# Nanobody variants against a Streptomyces SnoaL-like enzyme

The nanobody covers a stretch of helix and the loop that follows it, where leucine, alanine and proline form a nonpolar patch. Neighboring loops and a strand border this patch with charged side chains, including a pair of aspartates. The surface belongs to a putative SnoaL-like aldol condensation-catalyzing enzyme from Streptomyces.

Target sequence: MSTPEQNRELVLTAFDTLFGKRDYEAAQEFWSEDYRQHSRHIPPGREGLFDLVRALPATLRYDNQLAVAEGDYVMLYGRYSGTGDAAAVVADVVHVENGRLTEHWDVWEDEASRAESASGLPMFGDHFPPDRAG

Starting nanobody (VHH): QVQLQESGGGLVQPGGSLRLSCAASGFLSDDAHMSWVRQAPGEGREWVSSIDVSNGELYYADSVKGRFTIARDNVKNTLYLLMDSLKSDDTAVYYCARFQRYEGRATLSWGQGTQVTVSS

Modelled complex:
Amino acid sequence: MSTPEQNRELVLTAFDTLFGKRDYEAAQEFWSEDYRQHSRHIPPGREGLFDLVRALPATLRYDNQLAVAEGDYVMLYGRYSGTGDAAAVVADVVHVENGRLTEHWDVWEDEASRAESASGLPMFGDHFPPDRAG
Amino acid sequence: QVQLQESGGGLVQPGGSLRLSCAASGFLSDDAHMSWVRQAPGEGREWVSSIDVSNGELYYADSVKGRFTIARDNVKNTLYLLMDSLKSDDTAVYYCARFQRYEGRATLSWGQGTQVTVSS
Repeated sequence: MSTPEQNRELVLTAFDTLFGKRDYEAAQEFWSEDYRQHSRHIPPGREGLFDLVRALPATLRYDNQLAVAEGDYVMLYGRYSGTGDAAAVVADVVHVENGRLTEHWDVWEDEASRAESASGLPMFGDHFPPDRAG
Repeated sequence: QVQLQESGGGLVQPGGSLRLSCAASGFLSDDAHMSWVRQAPGEGREWVSSIDVSNGELYYADSVKGRFTIARDNVKNTLYLLMDSLKSDDTAVYYCARFQRYEGRATLSWGQGTQVTVSS
């Protein structure tokens, strides 16, 4: 019996296991074998997701700002950084079934600097990233 | 539509050196990471080293720092891995991978791999 709060904690733990710890053996216990991926950025299936992470630098970081759950869905608002380019601000939607992550969708946008912001307010957290005008 | 071809693997004694090459062809975006990833017998793939094509930043796994050097020839679109002070647990198939973005679309491409064997 899983509550929305339990589903939220499951998904946050899964994300830390894969993106934080890069513990693929442990991550297999969170992502189901028939996991389906709807992201335009990630190759199909559990294997596609894990292979993408394996091909990225170990400095990759995921930071979560908000996670909410309704029924068997968890929606996360977070930030992926550490690969050298602008961080990605990502809304992730995850379906949970039988204590496992079974399906995923996302919307991805490059994090705006102050110069790129029409509102003058950051997309993530309380601070803008440094300008990329390098 | 990116093709990657590795070369330069072989048999070497402990303490020896090898240089791996990965030639990239097809449509190559400037927004990319190129990586070396290895797979030892009976194990999963392990990330070794990366270069960010757009800014030249270099990344190394702790297990290879100080022994391996990643480099890229910007004109030839060729990635290198210079491996020094090789140990037996460096034995693996070494894969080249390219993750690139173009117009918001991301792709991940892998080469066929090249075998490195470190044994006396």

All structures and binding outcomes here are computed, not measured. Residues are numbered sequentially along each chain, without an antibody scheme. Each round modifies the parent, the best design so far, and is compared with it.

## Round 1: Phe99 and Arg105

The binder's CDR3 takes glycine in place of Phe99 and histidine in place of Arg105. Phe99 rests against target Leu52 and Leu56, while Arg105 lies near the similarly charged target Arg40.

The variant ranks worse and is set aside, with no reliable binding geometry. Losing the aromatic ring may cost more than any relief of repulsion returns, though the two effects are not separated.

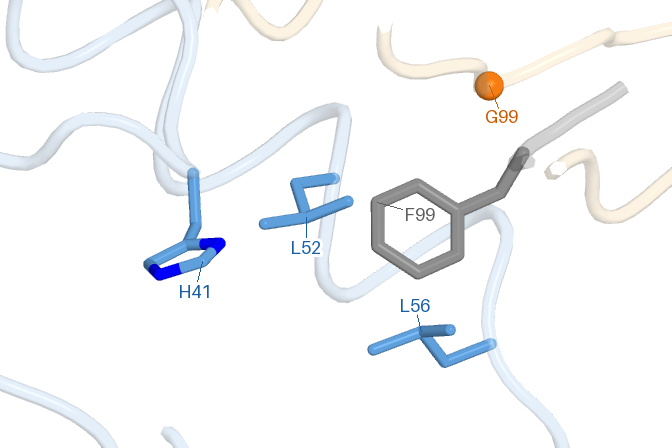
Glycine in place of Phe99 near target His41, Leu52 and Leu56, with the old side chain gray, the new residue orange and the target blue. Only one of the repeated predictions is pictured each time, with dashes for its possible hydrogen bonds; only those that persist from model to model count as bonds in the text.

## Round 2: Ser35 and Arg101

This round puts asparagine in place of Ser35 in CDR1 and serine in place of Arg101 in CDR3. Ser35 hydrogen-bonds to the backbone of target Ala55, and Arg101 forms a salt bridge with target Asp110.

Predicted affinity is much lower, so the parent stays. The variant's placement is uncertain. Removing the salt bridge is a plausible cause, but Asn35 may contribute.

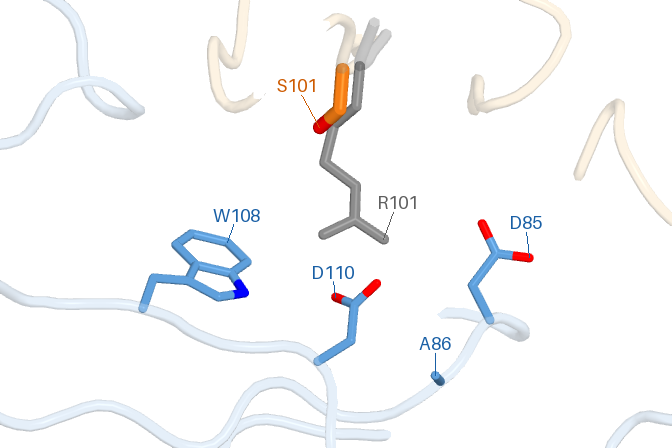
Serine in place of Arg101, overlaid on the parent's pose, with target Asp85, Ala86, Trp108 and Asp110.

## Round 3: Tyr59 and Leu108

The replacements are alanine in place of Tyr59 in CDR2 and threonine in place of Leu108 in CDR3. The tyrosine contacts target Pro57 and Thr59, and the leucine contacts target Pro43 and Leu52.

This poorer predicted binder is dropped. Its contacts cannot be assigned reliably, but both replacements reduce nonpolar surface, which probably loosens the packing.

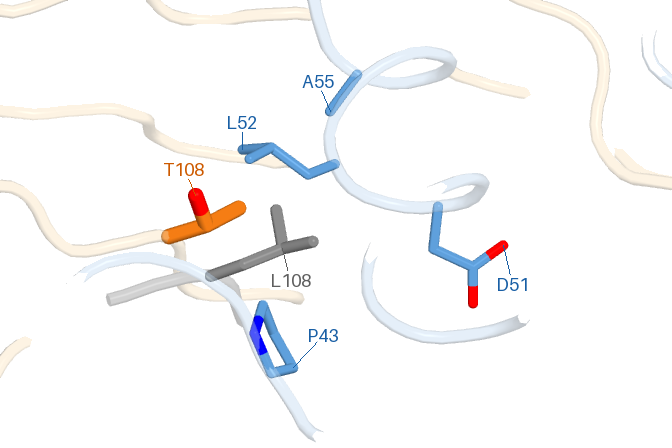
Threonine in place of Leu108, with target Pro43, Asp51, Leu52 and Ala55.

## Round 4: Ser35 and Leu108

The binder takes tryptophan in place of Ser35, which bonds to target Ala55, and tyrosine in place of Leu108, which lies against target Pro43 and Leu52.

Predicted affinity is about unchanged, and the parent is retained. Trp35 keeps the backbone hydrogen bond and reaches target Leu56 and Pro57, while Tyr108 meets target Leu52 and Leu56. The binder shifts, and its His33 and Tyr59 leave target Pro57, so gains and losses appear to cancel.

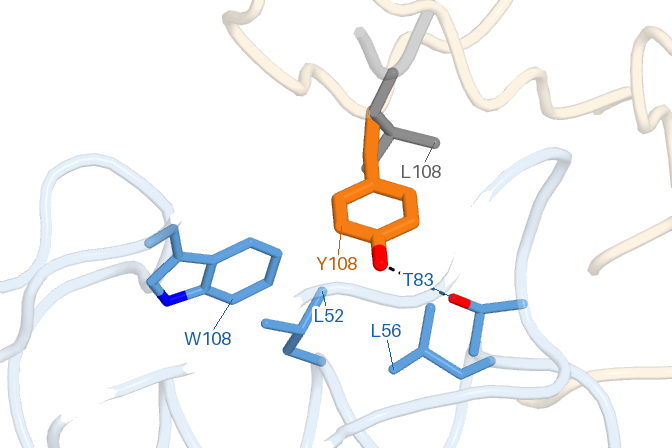
Tyrosine in place of Leu108, with the parent overlaid on the new pose, beside target Leu52, Leu56, Thr83 and Trp108.

## Round 5: Tyr59 and Ala97

This variant has leucine in place of Tyr59 and leucine in place of Ala97. Tyr59 covers target Pro57 and Thr59, whereas Ala97, at the base of CDR3, only grazes target Ala55.

The pair is strongly disfavored by the calculation and is discarded. Without a dependable structure, crowding at position 97 and loss of the tyrosine ring both remain possible causes.

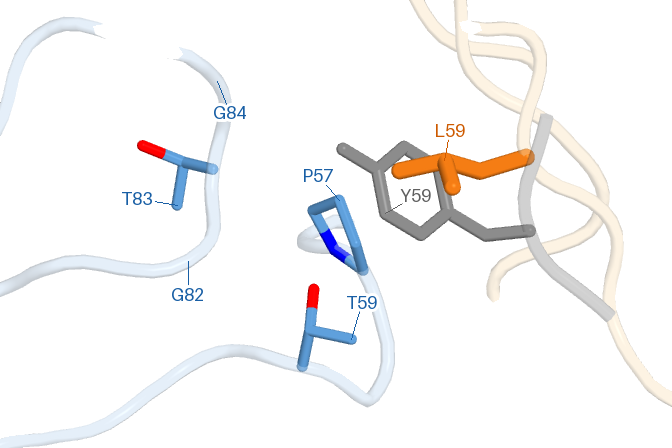
Leucine in place of Tyr59, with target Pro57, Thr59, Gly82, Thr83 and Gly84.

## Round 6: His33 and Ser54

CDR1 takes serine in place of His33, and CDR2 histidine in place of Ser54. His33 touches target Pro57 and Thr83 and hydrogen-bonds to the latter's backbone. Ser54 hydrogen-bonds to target Asp85.

The combination is predicted to destabilize the complex and is not kept. How it docks is unclear, but serine may be too short to preserve the contacts of position 33.

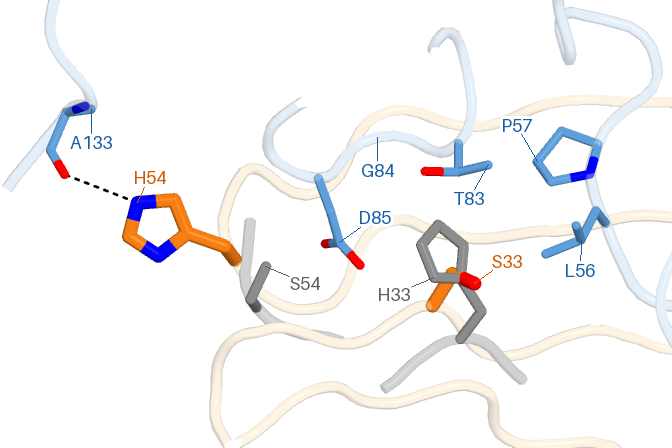
Serine in place of His33 and histidine in place of Ser54, with target Leu56, Pro57, Thr83, Gly84 and Asp85.

## Round 7: Ser50 and Arg101

The replacements are isoleucine in place of Ser50, a CDR2 residue that brushes target Ala55 and Pro57, and histidine in place of Arg101, the partner of target Asp110.

The variant ranks far worse, and the parent stands. No trustworthy geometry emerges. Histidine, shorter and mostly neutral, probably cannot maintain the salt bridge, and isoleucine may also crowd its site.

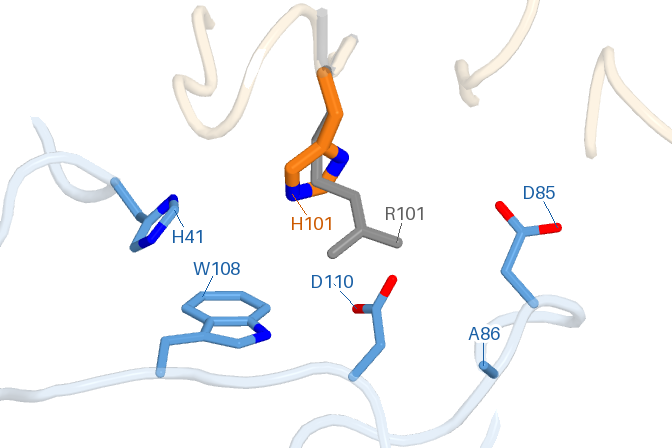
Histidine in place of Arg101, overlaid on the parent's pose, with target His41, Asp85, Trp108 and Asp110.

## Round 8: Asp31 and Gly104

CDR1 takes arginine in place of Asp31, and CDR3 asparagine in place of Gly104. Asp31 sits near target Asp85, another negative charge, and the Gly104 backbone hydrogen-bonds to target Arg40.

Predicted affinity is much higher, and this variant becomes the parent. Arg31 forms salt bridges with target Asp85 and Asp110, and Asn104 hydrogen-bonds to target Arg40. Framework Arg45 also pairs with target Asp51, while binder Tyr59 leaves target Thr59. Turning repulsion into attraction is a likely reason, although neither replacement is tested alone.

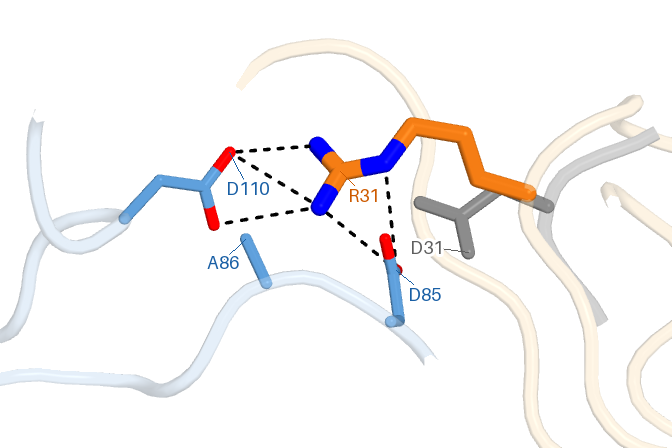
Arginine in place of Asp31, with target Asp85, Ala86 and Asp110.

## Round 9: Asp52 and Phe99

The binder takes serine in place of Asp52 and tyrosine in place of Phe99. Asp52, in CDR2, lightly contacts target Thr83, Gly84 and Asp85. Phe99 lies on target Leu52 and Leu56.

The pair is favored by the calculation and carried forward. Tyr99 stays against target Leu52 and adds a hydrogen bond to the backbone of target His41. Target Asp85 gains a hydrogen bond from binder Ser54 but loses its bridge to Arg31. The added hydroxyl and the removal of negative charge near an acidic loop may both help.

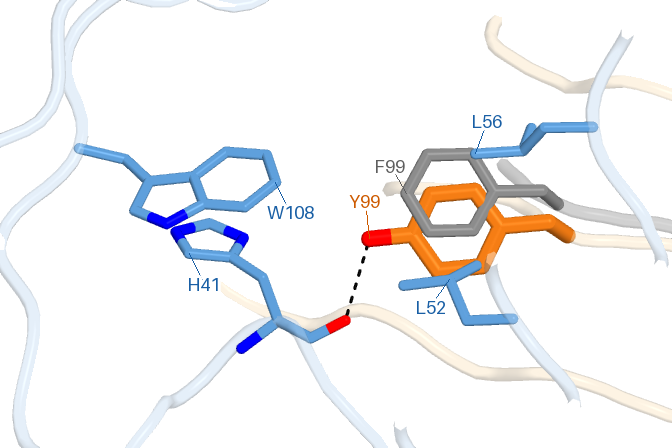
Tyrosine in place of Phe99, with target His41, Leu52, Leu56 and Trp108.

## Round 10: His33 and Ser35

This round puts aspartate in place of both His33 and Ser35. In the current parent, His33 contacts target Leu56 and Thr83, and Ser35 touches target Ala55 and bonds to its backbone.

The result is a far poorer predicted binder and is dropped. Its placement is unresolved, but burying carboxylates against a largely nonpolar patch is likely to be costly.

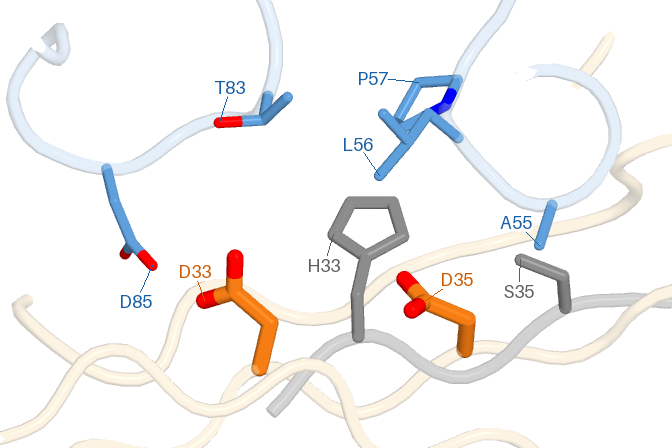
Aspartate in place of His33 and Ser35, with target Ala55, Leu56, Pro57, Thr83 and Asp85.

## Round 11: His33

The single replacement is isoleucine in place of His33, which rests on target Leu56 and Thr83.

It is predicted to stabilize the complex and joins the parent. Ile33 lies against target Pro57, whose nonpolar ring probably suits an aliphatic partner. Binder Arg31 regains its bridge to target Asp85 and Ser52 bonds to the backbone of target Gly84, although Tyr59 loses its contacts with target Thr83.

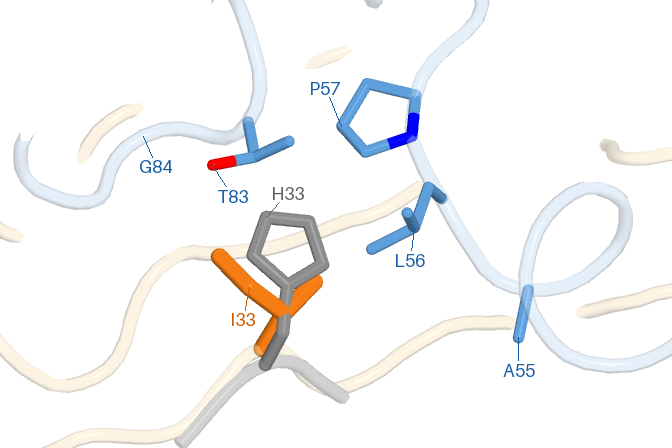
Isoleucine in place of His33, with target Ala55, Leu56, Pro57, Thr83 and Gly84.

## Round 12: Leu108

The binder takes histidine in place of Leu108, which nestles against target Pro43, Asp51 and Leu52.

Predicted affinity is lower, so leucine stays. His108 keeps target Pro43 and Leu52 but loses Asp51, and binder Tyr99 loses its hydrogen bond to target His41. The polar imidazole probably fits this mostly nonpolar site less well.

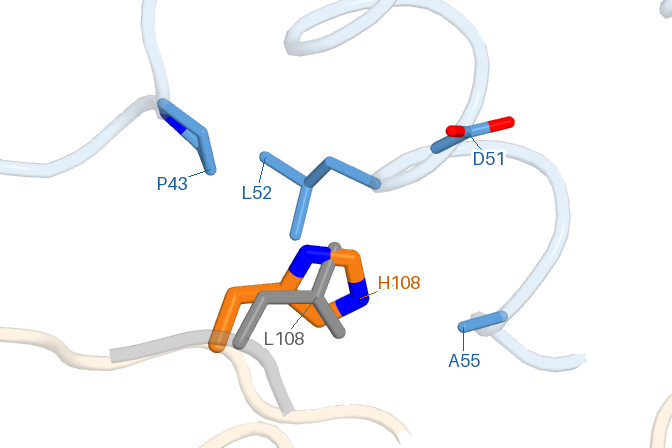
Histidine in place of Leu108, with target Pro43, Asp51, Leu52 and Ala55.

## Round 13: Ser54

This variant has asparagine in place of Ser54, which now only skims target Gly84.

It ranks about the same, and serine is retained. Asn54 makes just glancing contact with target Gly84, Asp85 and Ala133, suggesting that this position contributes little in this parent.

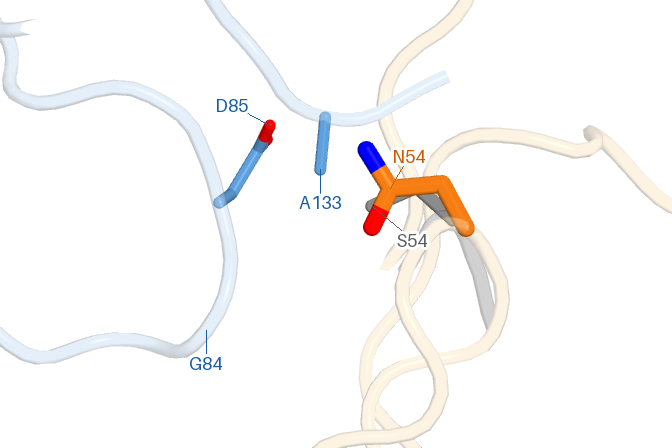
Asparagine in place of Ser54, with target Gly84, Asp85 and Ala133.

## Round 14: Ser35 and Ser50

The replacements are threonine in place of Ser35, which bonds to the backbone of target Ala55, and valine in place of Ser50, which touches target Pro57.

The pair is disfavored by the calculation and set aside. Both contacts survive and binder Ile33 and Val53 reach target Asp85, but binder Arg45, Ser52 and Tyr59 lose interactions with target Asp51, Gly84 and Pro57, respectively. The branched side chains may nudge their neighbors out of alignment.

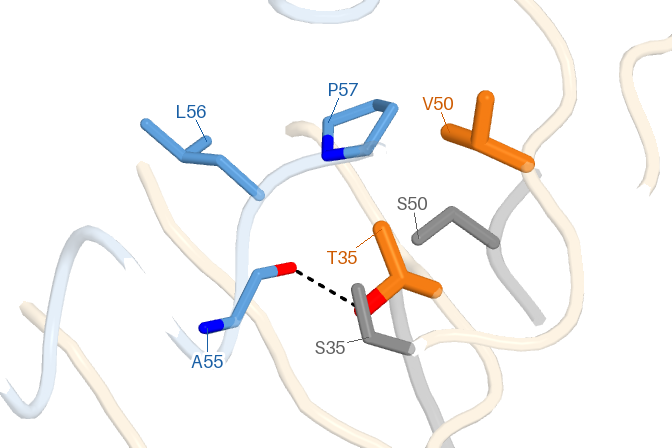
Valine in place of Ser50 and threonine in place of Ser35, with target Ala55, Leu56 and Pro57.

## Round 15: Ser50

The binder takes histidine in place of Ser50, which sits against target Pro57.

Predicted affinity is much lower, and the parent stays. His50 still meets the proline, but binder Trp47 loses target Leu56, and Tyr59 loses target Pro57 and Gly84. The larger ring probably displaces this packing, and new CDR3 contacts with target His41 and Leu56 do not appear to compensate.

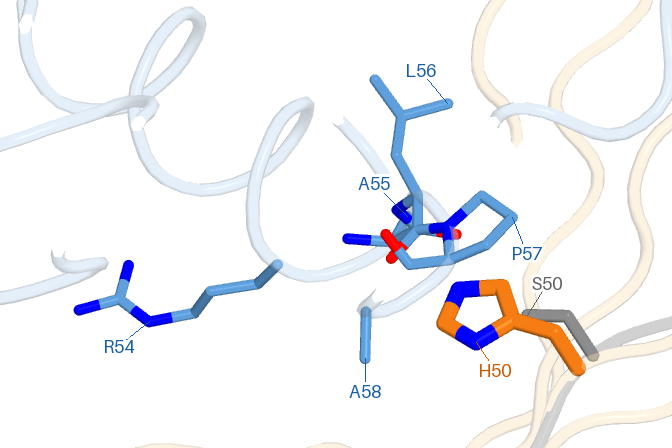
Histidine in place of Ser50, with target Arg54, Ala55, Leu56, Pro57 and Ala58.

## The best-ranked design

The round 11 variant is the best predicted binder and ranks far better than the start. It carries Arg31, Ile33, Ser52, Tyr99 and Asn104, and its interface is modelled with confidence.

Final sequence: QVQLQESGGGLVQPGGSLRLSCAASGFLSDRAIMSWVRQAPGEGREWVSSISVSNGELYYADSVKGRFTIARDNVKNTLYLLMDSLKSDDTAVYYCARYQRYENRATLSWGQGTQVTVSS

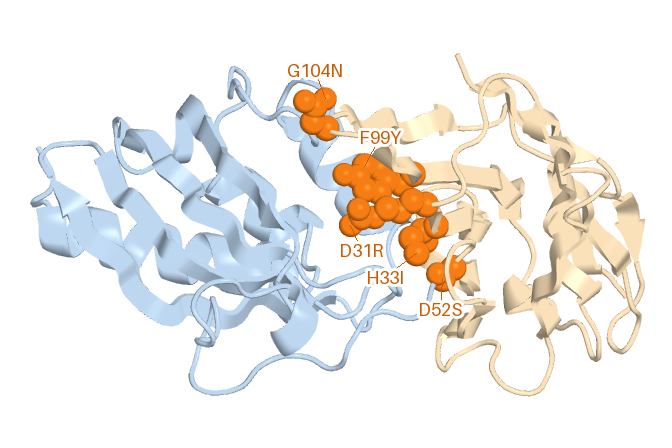
The whole final complex, with the target pale blue, the binder pale orange and side chains that differ from the start as orange spheres.

## What this target wants from a binder

The predictions favor a nonpolar center, with binder Ile33, Trp47 and Tyr59 around target Pro57, and binder Tyr99 and Leu108 against target Leu52. Beside it, they favor designs with arginines at binder positions 31 and 101, facing target Asp85 and Asp110. Hydroxyl-bearing residues at binder positions 35, 52 and 99 hydrogen-bond to the target backbone. Several of these preferences rest on paired replacements, so individual contributions are uncertain.

The calculations disfavor designs that put acidic residues against the nonpolar patch or near the target's aspartate pair, give up binder Arg101, or place histidine at binder position 108. They also favor keeping binder position 50 small, since histidine ranks far worse there even on its own.